Side-chain changes in a nanobody against a SirA family protein

The target was a SirA family protein from Pasteurellaceae.

Target sequence: MDYQLNLTKYLCPLPIVMTKRAMMELAVGDSLTLDMNHSTSMRDIRQLCEQLNYSLTLLENSDKHFKLRIQK

Starting nanobody, numbered sequentially rather than by an antibody scheme: QVQLQESGGGLVQPGGSLRLSCAASGFTVSDHNINWVRQAPEKGLEWVSAISTKNGNTYYKDSVKGRFTVSRDNAKNTLYLQMNSLKPEDAAQYYCAKFVLSSGLLELYRGQGTQVTVSS

All structures and outcomes described here were predicted by computer, and none was tested in the laboratory.

The first variant, Leu108→Phe in the nanobody's CDR3 loop, was favored by the calculation over the starting design. Both side chains rested against the target's Met18, so the gain came without a new partner. A broad aromatic ring may cover the flexible, sulfur-containing methionine better than leucine does. This variant became the current lead.

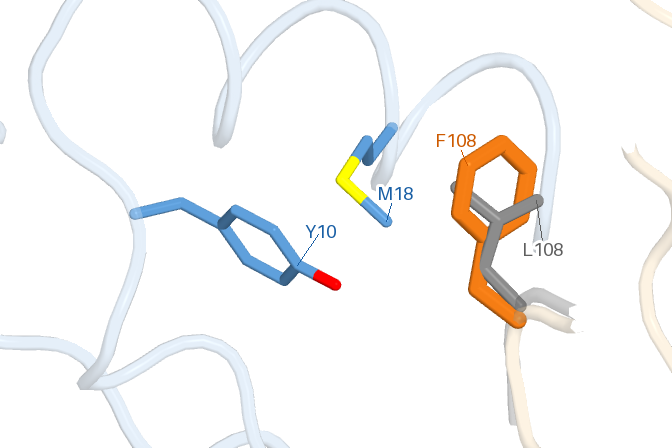
Leu108→Phe beside target Tyr10 and Met18, with the old side chain in gray, the new one in orange and target residues in blue. Throughout, dashed lines are the polar contacts of just the one model drawn; the description keeps to bonds found in a majority of the models.

The calculation favored Tyr59→Asp in CDR2 over the current lead. Tyrosine had lain against Arg21 and Met24 of the target, whereas aspartate gave up Met24 and formed a salt bridge with Arg21. Pairing with the arginine's positive charge was probably worth more here than the surface the ring had covered. The mutation was carried forward.

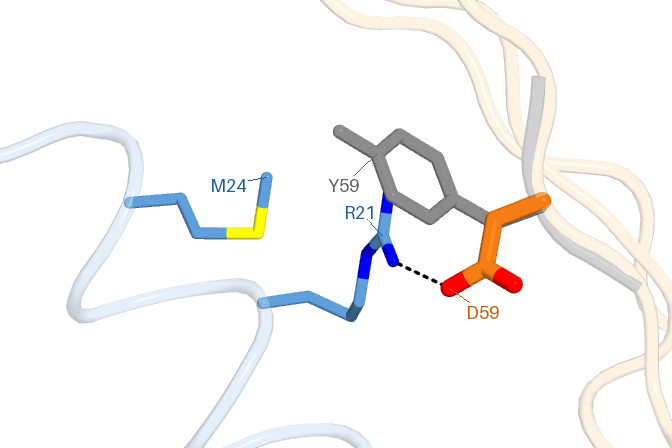
Tyr59→Asp with target residues Arg21 and Met24.

Phe99→Glu in CDR3 was strongly disfavored. Phenylalanine had reached across the target's Leu5, Met18, Arg21, Ala22 and Glu25, and with glutamate the nanobody could not be placed reliably on the target. A likely reason is that a charge suits this largely nonpolar patch poorly, especially a negative one near Glu25. The current lead kept Phe99.

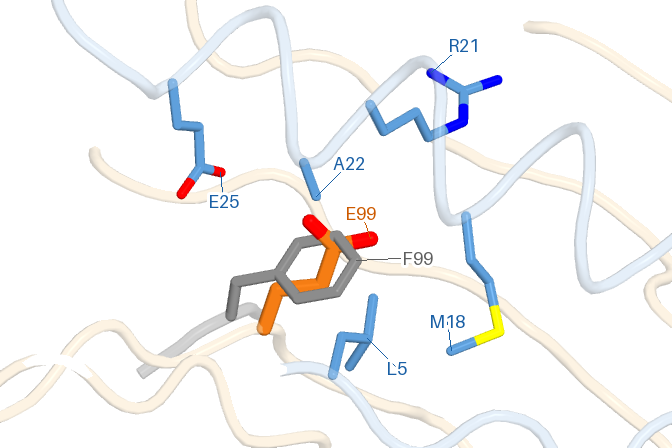
Phe99→Glu with target Leu5, Met18, Arg21, Ala22 and Glu25.

Ser103→Ile, also in CDR3, left the outcome essentially unchanged. Serine had only grazed the target's Met1, while the larger isoleucine settled against it. Chain ends are often mobile, which may explain why closer contact with this one earned nothing. The mutation was not adopted.

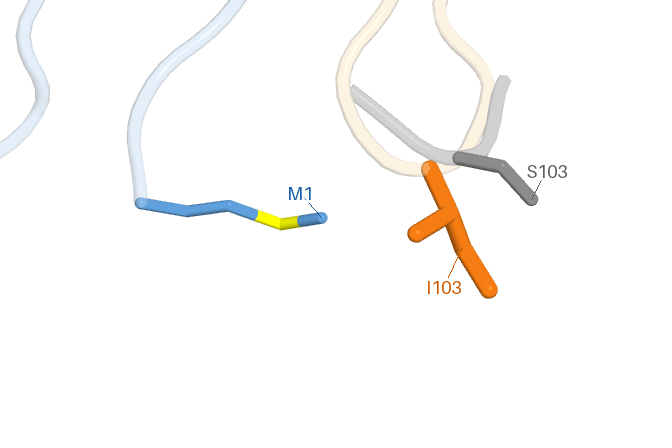
Ser103→Ile next to the target's Met1.

The CDR3 variant Leu106→Thr was disfavored relative to the current lead. Leucine had made a backbone-to-backbone hydrogen bond with the target's Gln4 while its side chain met Leu5 and Ala22. Threonine preserved that bond and the Leu5 contact and added a hydrogen bond to the Gln4 backbone, but it no longer reached Ala22. The polar gain apparently could not make up for a poorer hydrophobic fit, and leucine stayed.

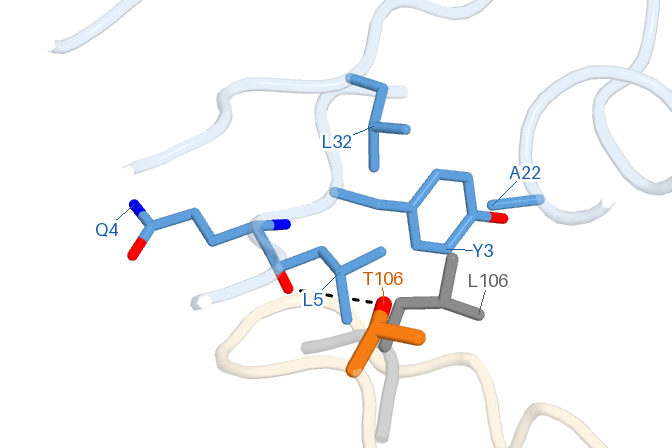
Leu106→Thr among target Tyr3, Gln4, Leu5, Ala22 and Leu32.

Leu101→Phe in CDR3 was neither favored nor disfavored. Leucine had touched only the target's Tyr3, and the ring extended that contact to Glu25 and Leu26. Covering more of the target did not in itself improve the prediction, so the variant was set aside.

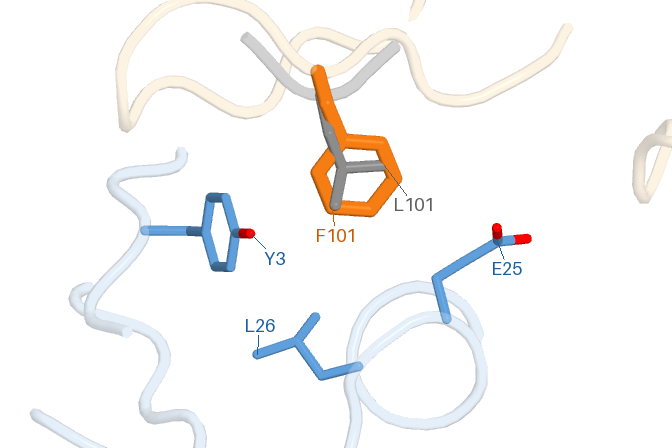
Leu101→Phe with target Tyr3, Glu25 and Leu26.

At the same position, Leu101→Lys was favored by the calculation. Lysine still lay along the target's Tyr3, as its long hydrocarbon stem allows, and it also donated a hydrogen bond to the backbone of Glu25. A slender, flexible chain may suit this spot better than a branched or aromatic one, although this comparison could not separate shape from hydrogen bonding. Lys101 joined Asp59 and Phe108 in the current lead.

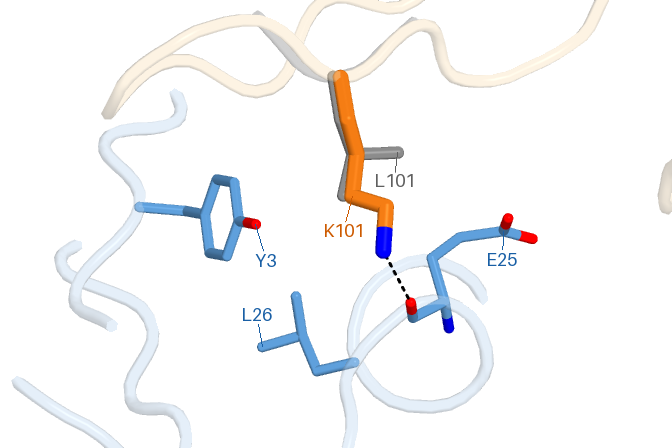
Leu101→Lys with target Tyr3, Glu25 and Leu26.

The calculation was indifferent to Ser103→Val in CDR3. Serine's faint contact with the target's Met1 gave way to no persistent contact at all, and the nanobody's Leu105 lost its contact with the target's Gln4. Neither interaction seemed to count for much. Serine was retained.

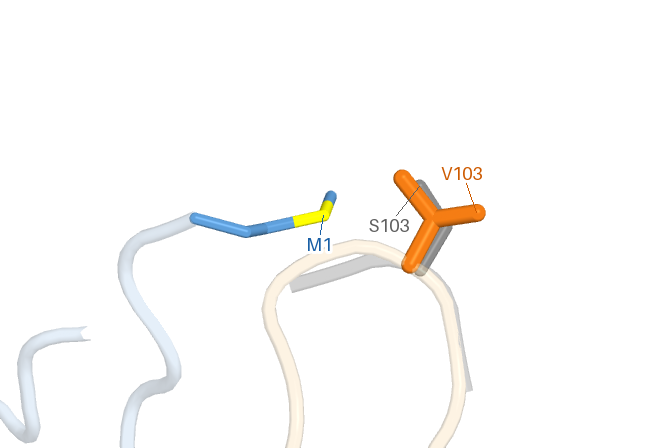
Ser103→Val shown with the target's Met1.

In CDR2, Ser52→Gln came out about level with the current lead. Serine had no consistent partner on the target, while the longer glutamine reached its Met24. Laying a flexible polar side chain against methionine may cost about as much as it returns. The mutation was not carried forward.

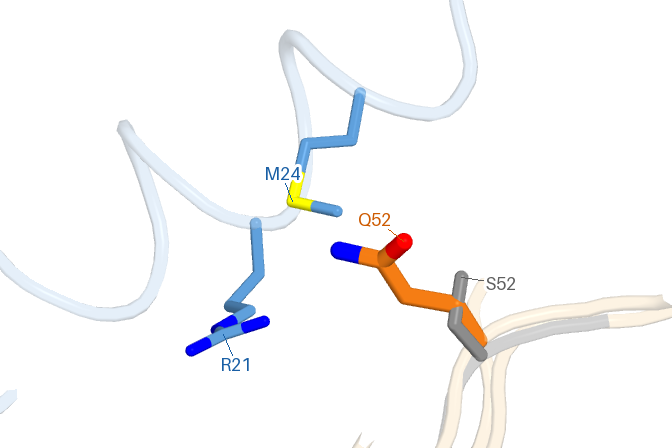
Ser52→Gln with target Arg21 and Met24.

Val29→Phe in CDR1 made no appreciable difference. Neither residue engaged the target in a lasting way, so the added bulk presumably had nothing to offer the interface. The current lead remained as it was.

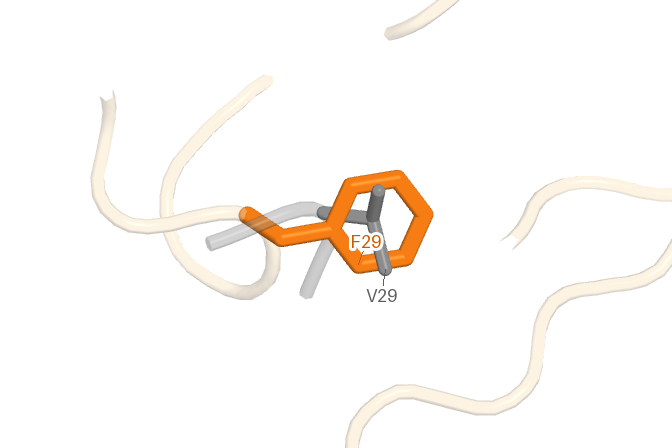
Val29→Phe, with no target residue near enough to be drawn.

With Ser103→Arg in CDR3, the result was neutral. Despite its length and charge, arginine merely brushed the target's Met1, as serine had. Small polar, hydrophobic and positively charged residues had now performed alike here, suggesting that this side chain contributed little. Serine stayed in place.

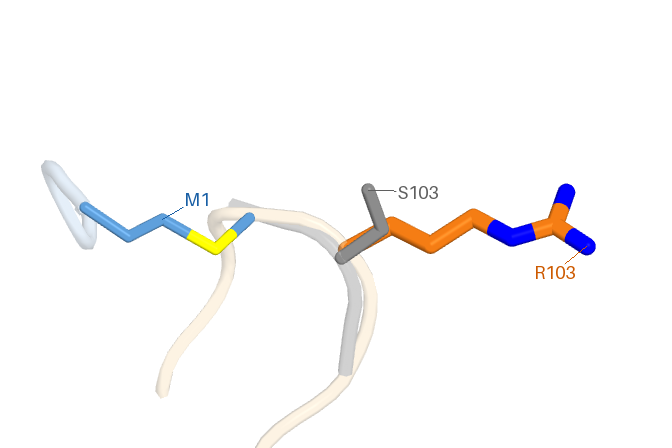
Ser103→Arg near the target's Met1.

The calculation strongly disfavored Leu106→Tyr in CDR3. Tyrosine kept leucine's backbone bond to the target's Gln4 and its contacts with Leu5 and Ala22. It also reached Leu26 and Leu32 and formed hydrogen bonds with Glu25 and the Ala22 backbone. These contacts alone did not explain the setback. One possibility is that a large ring with a polar tip strained a nonpolar space better suited to leucine, and the mutation was dropped.

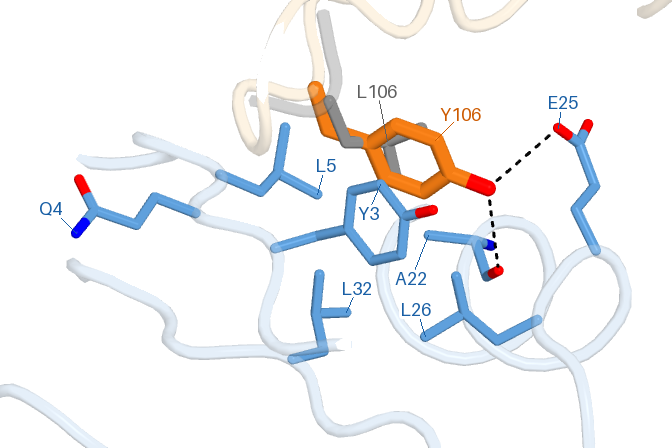
Leu106→Tyr among target Gln4, Leu5, Ala22, Glu25, Leu26 and Leu32.

Asn33→Asp in CDR1 was disfavored. The neutral asparagine had hydrogen-bonded to the target's Glu25. Aspartate gained a salt bridge with the target's Arg21 and still touched Glu25, with a backbone hydrogen bond, but it brought a negative charge close to that glutamate. Elsewhere, the nanobody's Phe99 and Leu105 lost contact with target Glu25 and Gln4, respectively. Repulsion and these losses probably outweighed the salt bridge, and asparagine was kept.

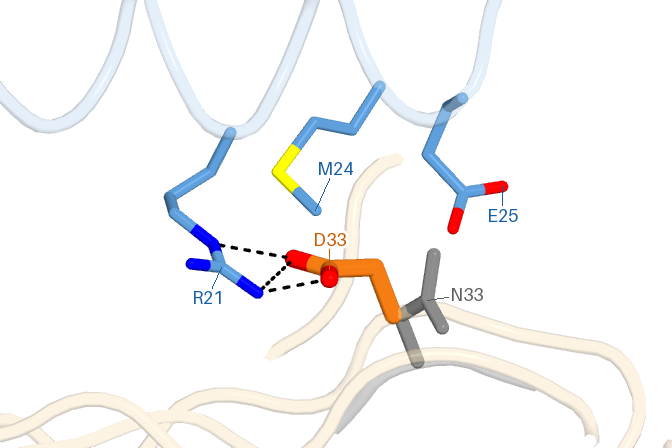
Asn33→Asp with target Arg21, Met24 and Glu25.

Leu106→His in CDR3 was disfavored by a wide margin. The backbone bond to the target's Gln4 and the contact with Ala22 survived, but the contact with Leu5 did not. The nanobody also lost the hydrogen bond from Asn33 to target Glu25 and the contact between Leu105 and target Gln4. A flat, polar ring seemed to fit poorly enough to unsettle other parts of the interface. Leucine remained in the current lead.

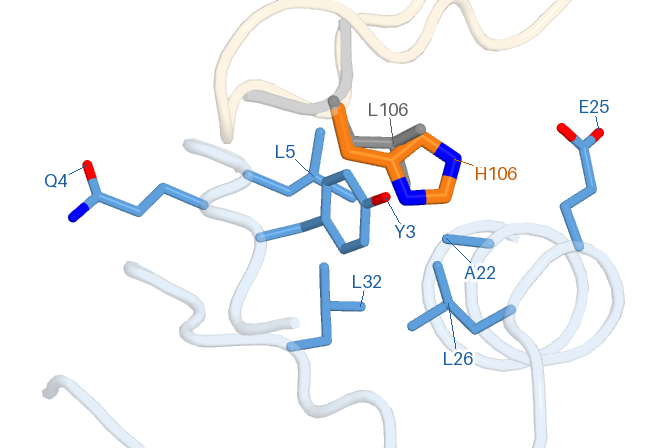
Leu106→His among target Gln4, Leu5, Ala22, Glu25, Leu26 and Leu32.

For the neighboring CDR3 mutation, Leu105→Met, the calculation showed no preference. Methionine leaned on the target's Gln4 just as leucine had, consistent with an undemanding position that accepts either of these similarly sized hydrophobic residues. The change was not taken up.

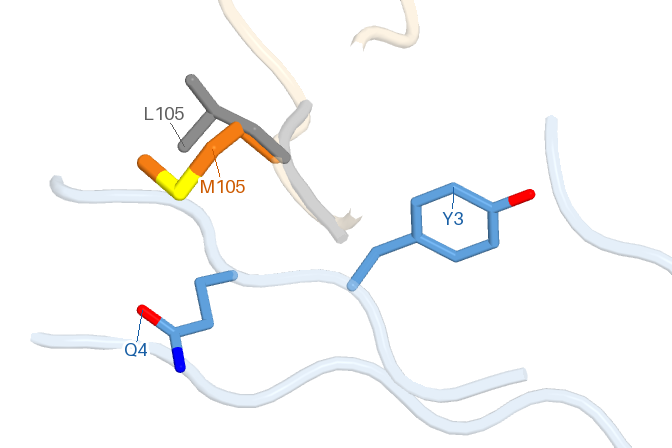
Leu105→Met with target Tyr3 and Gln4.

Lys101→Met in CDR3 was roughly on a par with the current lead. Methionine maintained the contact with the target's Tyr3 but lacked the hydrogen bond to the Glu25 backbone. That bond was therefore unlikely to be the whole reason for lysine's earlier advantage, and the long, unbranched shape common to both residues may have mattered more. Lysine was retained.

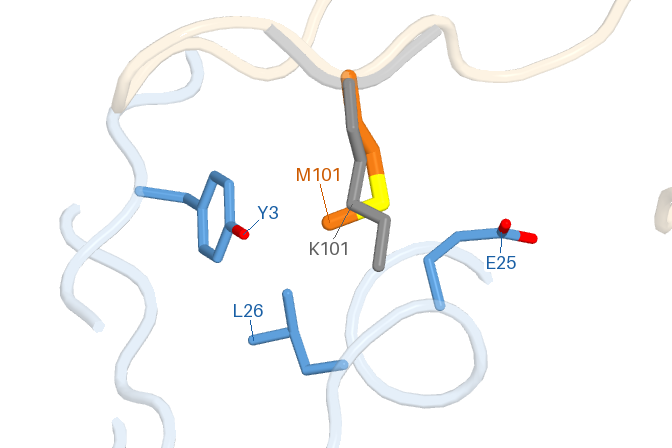
Lys101→Met with target Tyr3, Glu25 and Leu26.

The variant carrying Phe99→Asp in CDR3 was heavily disfavored. Without the ring that had spanned the target's Leu5, Met18, Arg21, Ala22 and Glu25, no dependable arrangement of the complex emerged, so there were no new contacts to interpret. As with glutamate, the loss of hydrophobic surface and the added negative charge could both have contributed. Phe99 stayed.

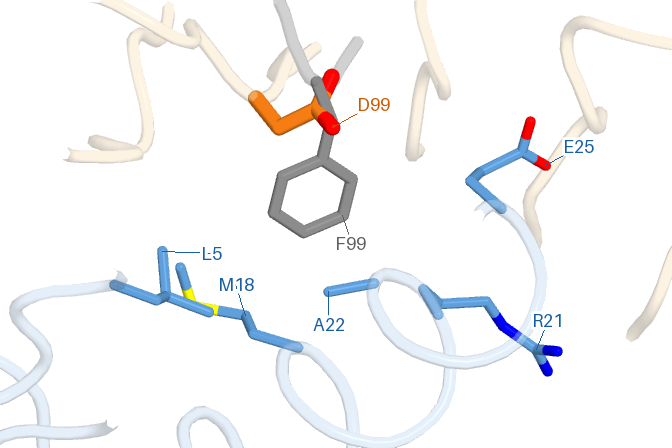
Phe99→Asp with target Leu5, Met18, Arg21, Ala22 and Glu25.

Compared with the current lead, Phe108→Met in CDR3 was disfavored. Methionine still met the target's Met18, but the nanobody's Leu106 lost contact with the target's Leu5. Since phenylalanine had also outperformed leucine here, a rigid ring may both cover Met18 more effectively and help steady the adjoining stretch of CDR3. Phenylalanine was kept.

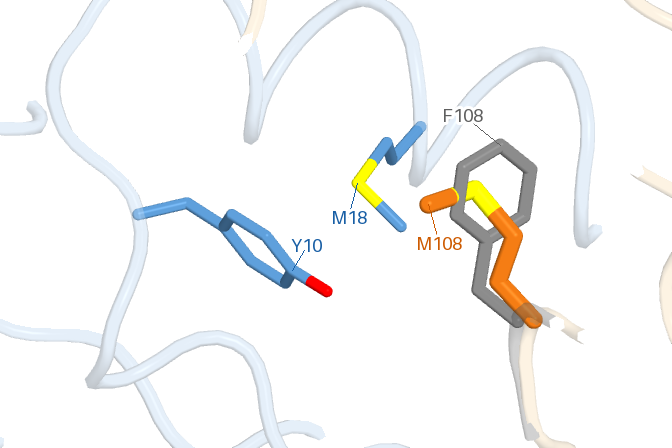
Phe108→Met beside target Tyr10 and Met18.

The best design overall was Tyr59→Asp + Leu101→Lys + Leu108→Phe. The calculation strongly favored it over the starting nanobody, and its interface was predicted with moderate confidence.

Final sequence: QVQLQESGGGLVQPGGSLRLSCAASGFTVSDHNINWVRQAPEKGLEWVSAISTKNGNTDYKDSVKGRFTVSRDNAKNTLYLQMNSLKPEDAAQYYCAKFVKSSGLLEFYRGQGTQVTVSS

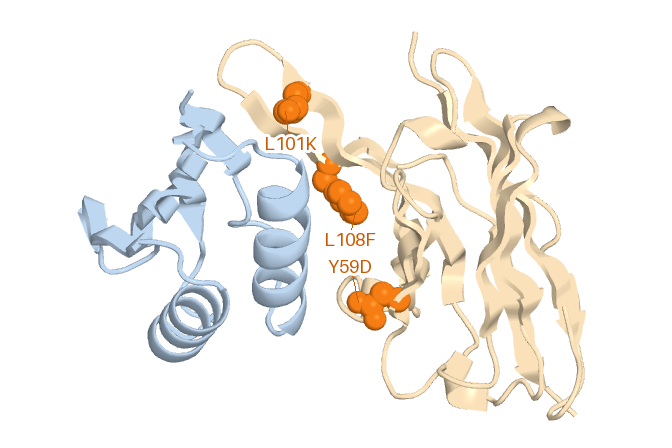
The whole final complex, with the target in pale blue, the nanobody in pale orange and the side chains from Tyr59→Asp + Leu101→Lys + Leu108→Phe as orange spheres.

Against this target, the predictions favored a binder whose CDR3 laid well-fitted hydrophobic side chains over the target's Leu5, Met18 and Ala22. That meant phenylalanine at binder positions 99 and 108 and leucine at 106, with the backbones of binder Gly104 and Leu106 hydrogen-bonded to that of target Gln4. In the nanobody's framework, Leu45 contacted target Tyr10 and Leu14, and Trp47 contacted target Val17 and Arg21, although neither position was varied.

Around that core, the predictions favored aspartate at binder position 59 to pair with target Arg21, neutral asparagine at 33 beside target Glu25, and a long, unbranched residue such as lysine or methionine at 101 against target Tyr3. The changes tried at binder positions 29, 52, 103 and 105 made little difference. The choices to avoid were an acidic residue at 99 or 33, a smaller polar residue or a polar ring at 106, and the loss of the ring at 108. Additional contacts were no guarantee of a better prediction, which seemed to depend more on matching the shape and charge of the target's surface.